A histidine ringed by hydrophobic side chains marks this site on the glucose-specific phosphotransferase enzyme IIA component from Bacillota. The binder is a 116-residue nanobody, considered here as a ranked series of mutants. All structures and binding outcomes come from prediction, and none has been measured.

Target sequence: MLFSIFGRNKLGDPVVKIVAPMSGRVVDLAEVPDKVFSAKMVGDGVAIEPSEGLVVSPFDGLVKQVFPTGHALVMESKEGLSLLIHIGIETVNLKGEGFKVLVSEGQAVKVGTPLVEFEMELIKDKGFPLVSPFVIPEMDLVDKIKSSGLKEVKKGQDVLIEVFLKRKDEHK

Starting binder: QLQLVESGGGLVQAGGSLRLSCTASGSAGSMGWFRQGPGKEREFVAVIVEDLGFSYYVDSVKGRFTISRDNAKNTLYLQMNSLKSEDTAVYYCAAVTPSNSNIIYWGKGTRVTVSS

Numbering is sequential along each chain and follows no antibody scheme. The histidine is the target's His86, with Phe67, Leu84 and Val92 nearby. The site extends over the target's Met41 and Val42 to a polar edge at Asp34, Lys35 and Glu90. Each mutant is made from and compared with the parent, the best design up to that point.

## D51M

Were the binder to take on D51M, the predicted result would be a large loss of binding. In the parent, Asp51 hydrogen-bonds to the target's His86 and rests against Val92, while the mutant has no reliable pose. Methionine is longer and lacks the carboxylate, so it probably makes a poor partner for the histidine.

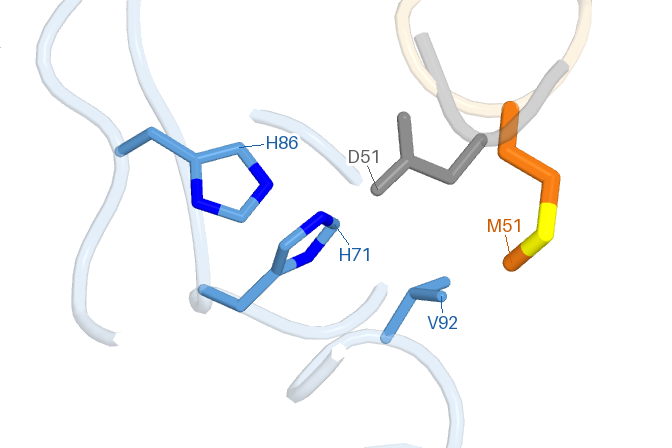
D51M overlaid on the parent's pose, with the old side chain gray, the new one orange and target residues His71, His86 and Val92 blue. Only one of the repeated predictions is pictured each time, with dashes for its possible hydrogen bonds; the discussion ignores those that don't recur across predictions.

## V47Y+L52F

With V47Y+L52F in place, the binder is predicted to fall far short of the parent. The parent's Val47 touches target Met41, and its Leu52 nestles among target Phe67, Leu84 and His86. The mutant cannot be placed with confidence. Aromatic rings may overfill these spaces, though neither substitution can be blamed separately.

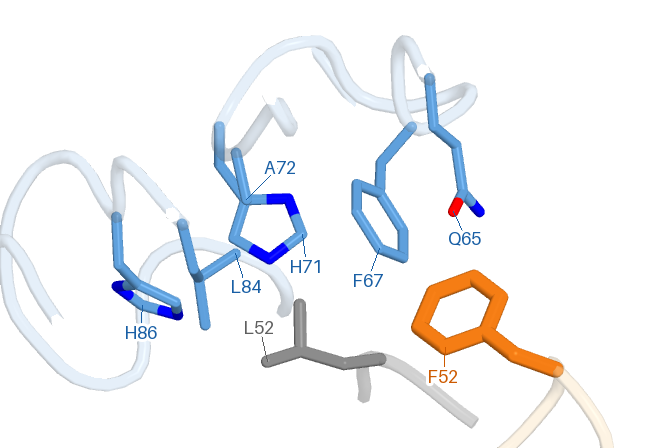
L52F laid onto the parent's pose, near target Phe67, Leu84 and His86.

## N102L

N102L against the parent gives the parent the advantage in predicted binding. Binder Asn102 lies against target Pro33 and hydrogen-bonds to the backbone of Asp34. Leucine is similar in size but yields no dependable pose, which suggests that a purely hydrophobic side chain suits this edge poorly.

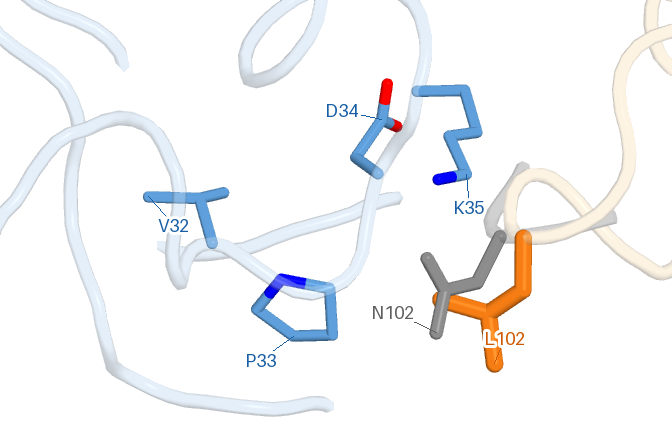
N102L beside target Val32, Pro33, Asp34 and Lys35.

## S101R

In the modelling, S101R appears to compromise binding. Binder Ser101 hydrogen-bonds to target Asp34 and Glu90, and its backbone bonds to Glu90 and to the backbone of Lys35. Arginine complements the acids in charge, yet no convincing complex emerges. It is probably too long for a place where a small hydroxyl fits.

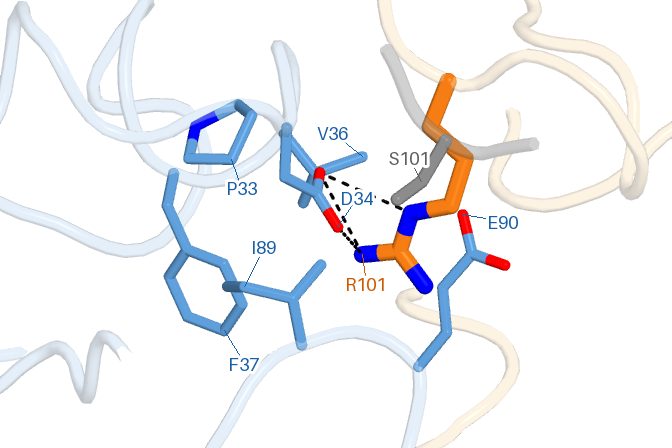
S101R with target Asp34, Phe37, Ile89 and Glu90.

## D51L+I104Y

Were the binder to carry D51L+I104Y, a large drop in binding would be expected. The parent sets Asp51 against target His86 and Val92, and Ile104 against target Lys35, but the mutant's placement is uncertain. Losing the aspartate could be explanation enough, as with D51M, so the tyrosine's effect is unknown.

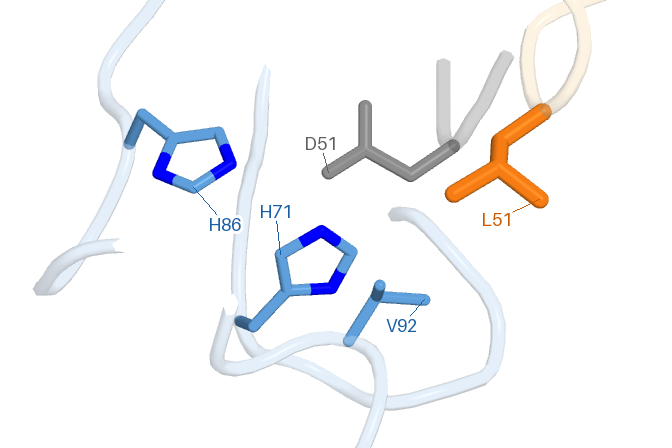
D51L superimposed on the parent's pose, with target His71, His86 and Val92.

## N102D

With N102D in place, the binder appears to roughly match the parent in computed binding. Asp102 stays against target Pro33 but loses the hydrogen bond to the Asp34 backbone, while binder Val49 gains contact with target Val36. That bond may be dispensable here, or the new packing may offset its loss. The substitution is not carried forward.

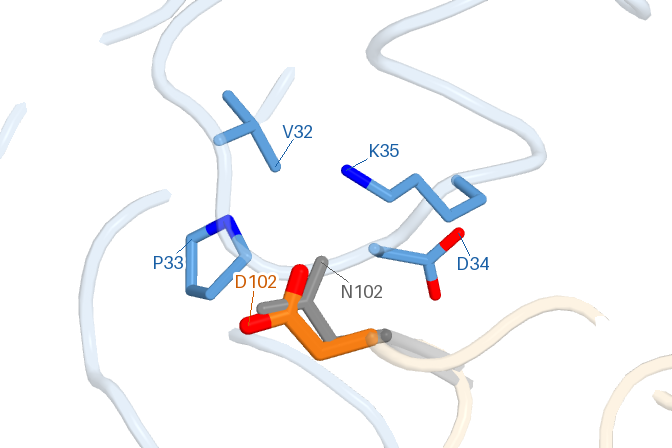
N102D alongside the target stretch from Val32 to Lys35.

## D51S+I104Q

Between D51S+I104Q and the parent, predicted binding favors the parent by a wide margin. No trustworthy pose shows what replaces the contacts of binder Asp51 with target His86 and Val92, or of binder Ile104 with target Lys35. Serine may be too short or lack a needed charge, although the glutamine could also contribute.

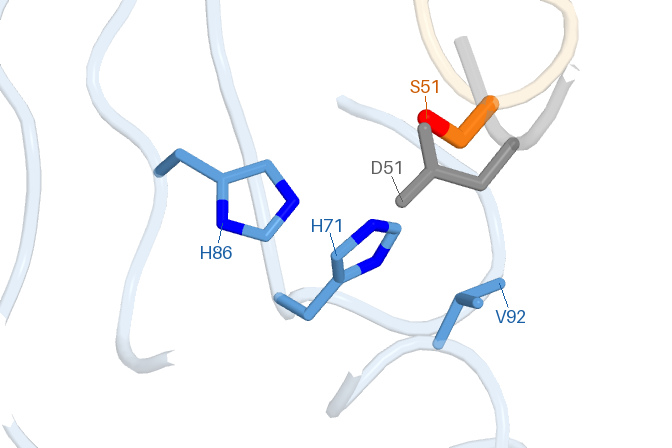
D51S on the parent's pose, near target His71, His86 and Val92.

## D51K+F54L

By prediction, D51K+F54L severely compromises binding. Lysine reverses the charge facing target His86, and leucine replaces the ring that lies on target Phe67, Val74 and Leu84. The mutant has no well-defined pose. The substitutions cannot be separated, but every mutant so far that replaces the binder's Asp51 has fared very badly.

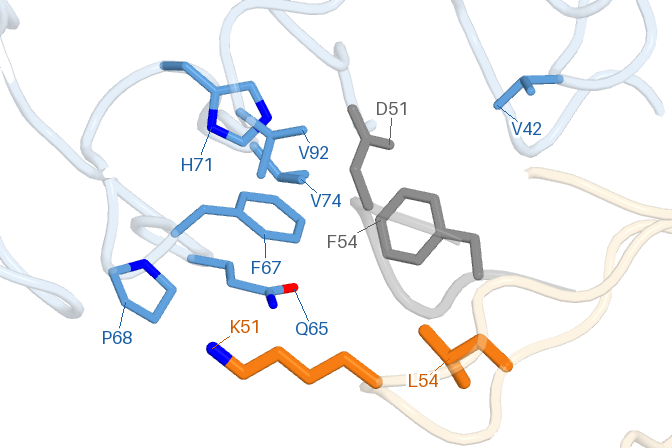
D51K+F54L overlaid on the parent's pose, with target Phe67, His71, Val74 and Val92.

## S101N

Were the binder to adopt S101N, the modelled result would be much weaker binding. The serine's hydrogen bonds to target Asp34, Lys35 and Glu90 give way to an uncertain pose. Asparagine can also form hydrogen bonds, so polarity alone seems insufficient, and the short reach of the hydroxyl probably matters.

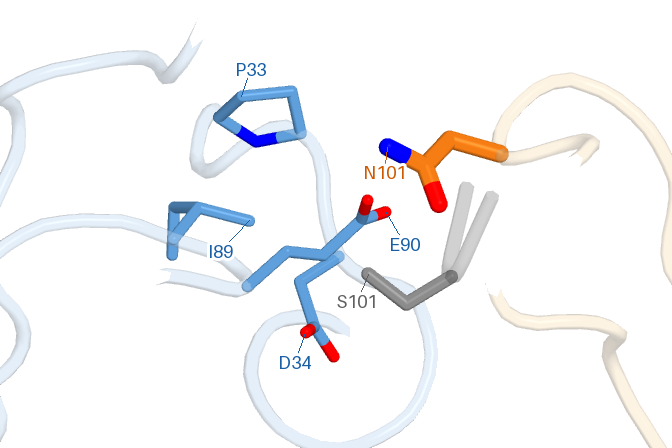
S101N laid onto the parent's pose, among target Pro33, Asp34, Ile89 and Glu90.

## V49L

With V49L in place, the binder is expected to underperform the parent. Binder Val49 only grazes target Val36 and Val42, which might seem to leave room for another carbon, yet the leucine mutant cannot be positioned reliably. These light contacts do not explain the loss, though leucine's different branching may fit poorly.

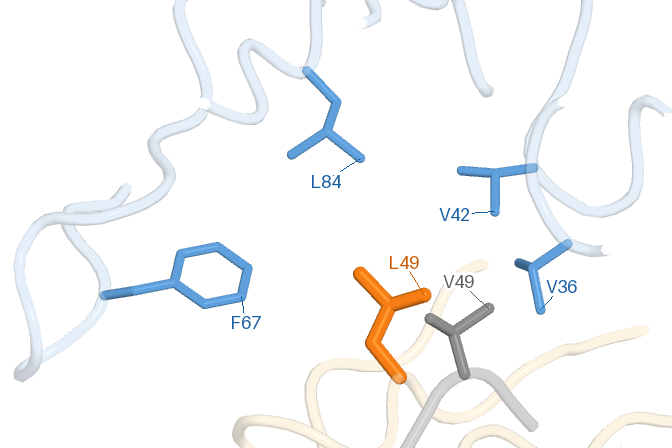
V49L with target Val36, Val42, Phe67 and Leu84.

## Y56A

Y56A against the parent gives the mutant the advantage in predicted binding. Binder Tyr56 lies across target Met41, Val42 and Pro137, whereas alanine merely brushes Met41. Meanwhile, binder Phe54 gains contact with target Val42. The tyrosine may have been crowding this patch, so that trimming it lets neighboring residues settle. Y56A is carried forward in the new parent.

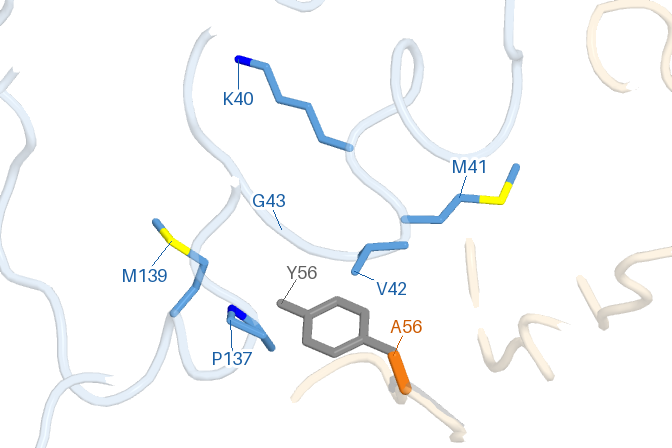
Y56A facing target Met41, Val42, Pro137 and Met139.

## F54Q+I104L

In the predictions, F54Q+I104L appears to boost binding. Binder position 54 trades target Val42 for Pro137, and Leu104 keeps the contact that isoleucine made with target Lys35. Elsewhere, binder Ser30 meets target Val36, and binder Val47 and Val49 close onto target Val42. In exchange, binder Asp51 leaves target His86 and Val92, and binder Leu52 leaves target Leu84.

The interface seems to shift toward the target's Val36 and Val42, and neither substitution can take the credit alone. Both are carried forward, making Y56A+F54Q+I104L the parent.

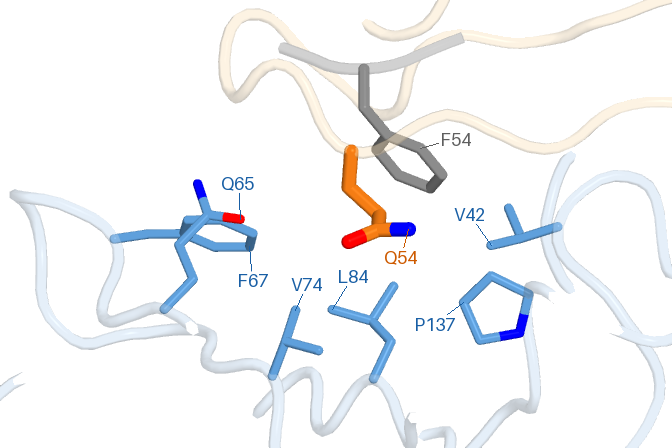
F54Q with target Val42, Phe67, Val74, Leu84 and Pro137.

## L52Y+N100K

Were the binder to take on L52Y+N100K, predicted binding would fall steeply. The parent's Leu52 sits against target Phe67 and His71, with a backbone hydrogen bond to Gln65, and its Asn100 just reaches target Glu90. The mutant finds no credible pose, despite a possible charge partner for the lysine. A ring at binder position 52 may be too bulky, but as with L52F, a second substitution clouds the inference.

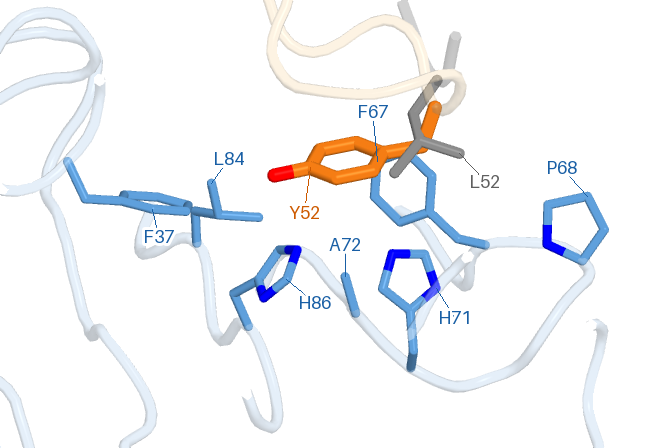
L52Y among target Phe67, His71, Leu84 and His86.

## S30N+V47Y

With S30N+V47Y in place, the binder is modelled as binding far less well than the parent. Binder Ser30 rests on target Val36, and binder Val47 on target Met41 and Val42. Enlarging both leaves the pose unresolved. Crowding is plausible at either position, and this mutant does not distinguish between them.

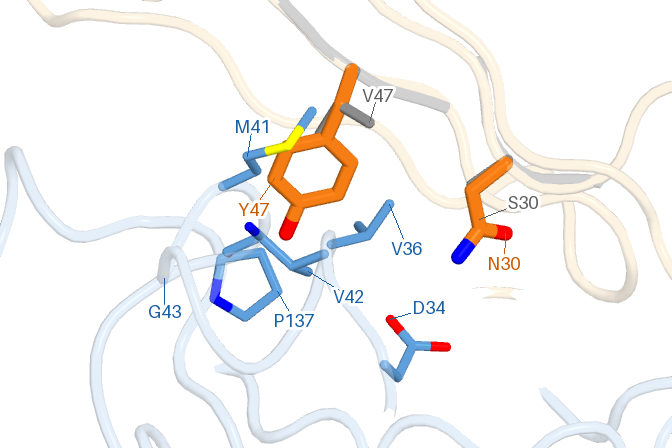
S30N+V47Y superimposed on the parent's pose, near target Val36, Met41 and Val42.

## V49W

Comparing V49W with the parent, computed binding strongly favors the parent. Binder Val49 now sits directly against target Val42, and tryptophan gives no reliable complex. Together with the milder loss from leucine in the starting design, this suggests a space with little room for anything larger than valine.

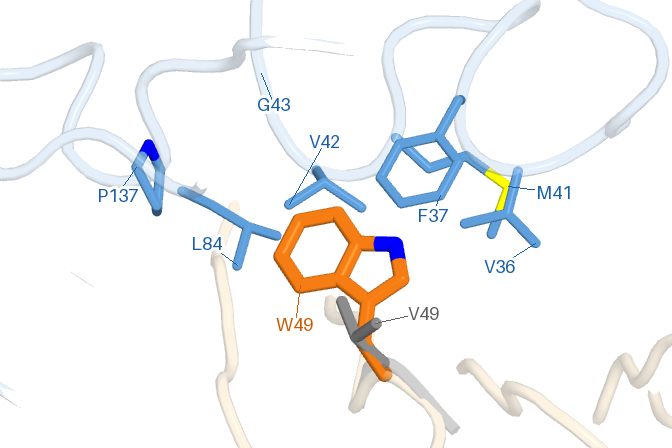
V49W on the parent's pose, with target Val36, Phe37, Met41 and Val42.

## S101F

As modelled, S101F appears to weaken binding greatly. Binder Phe101 touches target Asp34, Ile89 and Glu90 and keeps the backbone bond to Lys35, but the hydrogen bonds to the acids are gone. Binder Asp51 gains hydrogen bonding to target His71, and binder Val49 moves from target Val42 to Val36, while binder Ser30 and Val47 lose target Val36 and Val42, respectively. Covering carboxylates with a nonpolar ring probably costs more than the new contacts return.

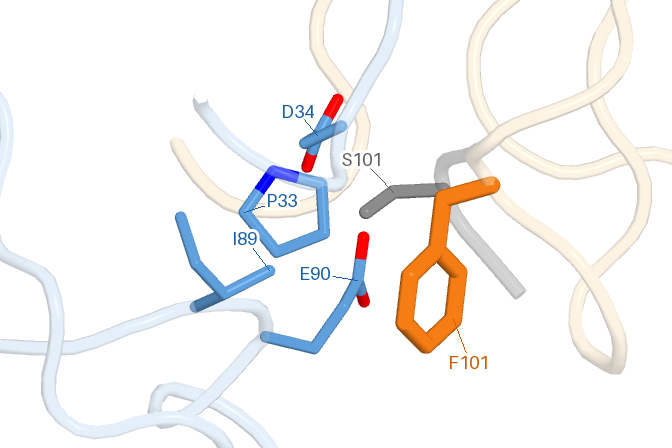
S101F beside target Pro33, Asp34, Ile89 and Glu90.

## S30N

Were the binder to carry S30N alone, the expected result would be a large loss of binding. Asn30 still touches target Val36, but binder Val47 and Val49 come off target Val42, and binder Glu50 loses its hydrogen bond to target His71. Contacts from the starting design return: binder Asp51 with target His86 and Val92, and binder Leu52 with target Leu84. The larger side chain may push the binder back toward its earlier seating. It could also be enough to account for the S30N+V47Y result.

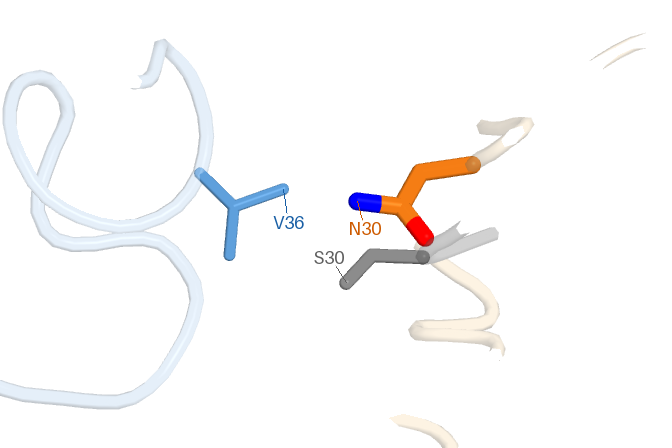
S30N next to target Val36.

## N102T

With N102T in place, the binder is predicted to underperform the parent. Threonine keeps the contact with target Pro33 but loses both the packing against Asp34 and the hydrogen bond to its backbone. N102D lost that bond at no clear cost in the starting design, so threonine's branched shape or the changed parent may also matter.

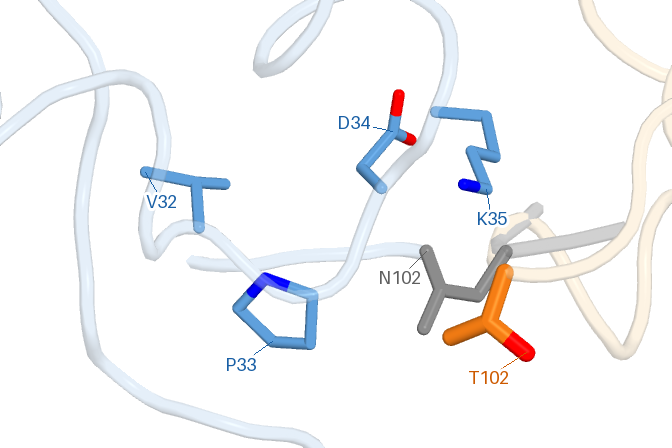
N102T with target Val32, Pro33, Asp34 and Lys35.

## The resulting design and the target's preferences

The best design overall is Y56A+F54Q+I104L, which has a confidently modelled interface and ranks far above the start in predicted binding.

Final binder: QLQLVESGGGLVQAGGSLRLSCTASGSAGSMGWFRQGPGKEREFVAVIVEDLGQSAYVDSVKGRFTISRDNAKNTLYLQMNSLKSEDTAVYYCAAVTPSNSNILYWGKGTRVTVSS

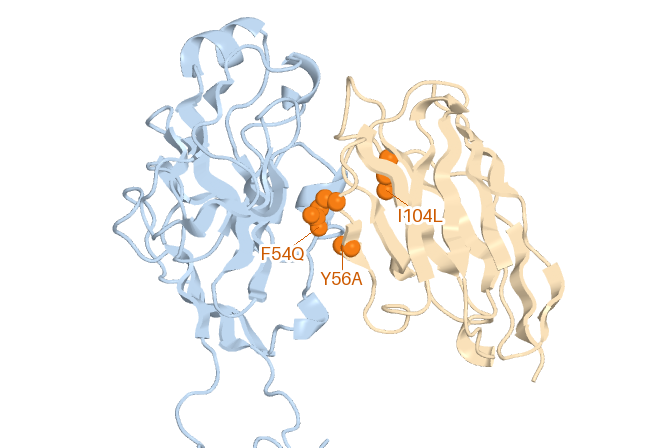
The whole final complex, with the target pale blue, the binder pale orange and the side chains of Y56A+F54Q+I104L as orange spheres.

At the polar edge, the predictions favor serine at binder position 101, bonding to target Asp34 and Glu90. Arginine, asparagine and phenylalanine all do worse there. Binder position 102 suits asparagine, with aspartate tolerated in the starting design, and both isoleucine and leucine at 104 reach target Lys35.

Over the hydrophobic patch, the predictions favor compact side chains: binder Ser30 on target Val36, and binder Val47, Val49 and Ala56 around target Val42. The binder's Phe34 and Phe44 cover target Met41, and its Gln54 meets target Pro137.

Near the histidines, the favored designs present an acid. Binder Asp51 partners target His86 at the start, whereas binder Glu50 bonds to target His71 and His86 in the final model, with binder Leu52 against target Phe67. The salt bridge from binder Lys62 to target Asp140 and the backbone bond from binder Pro98 to target Asn93 appear in both models.

The predictions argue against added bulk at binder positions 30, 49 and 101, tyrosine at 56 and, at least in the starting pose, replacing Asp51. Aromatic rings at binder positions 47 and 52 also look risky, although that evidence comes only from paired substitutions.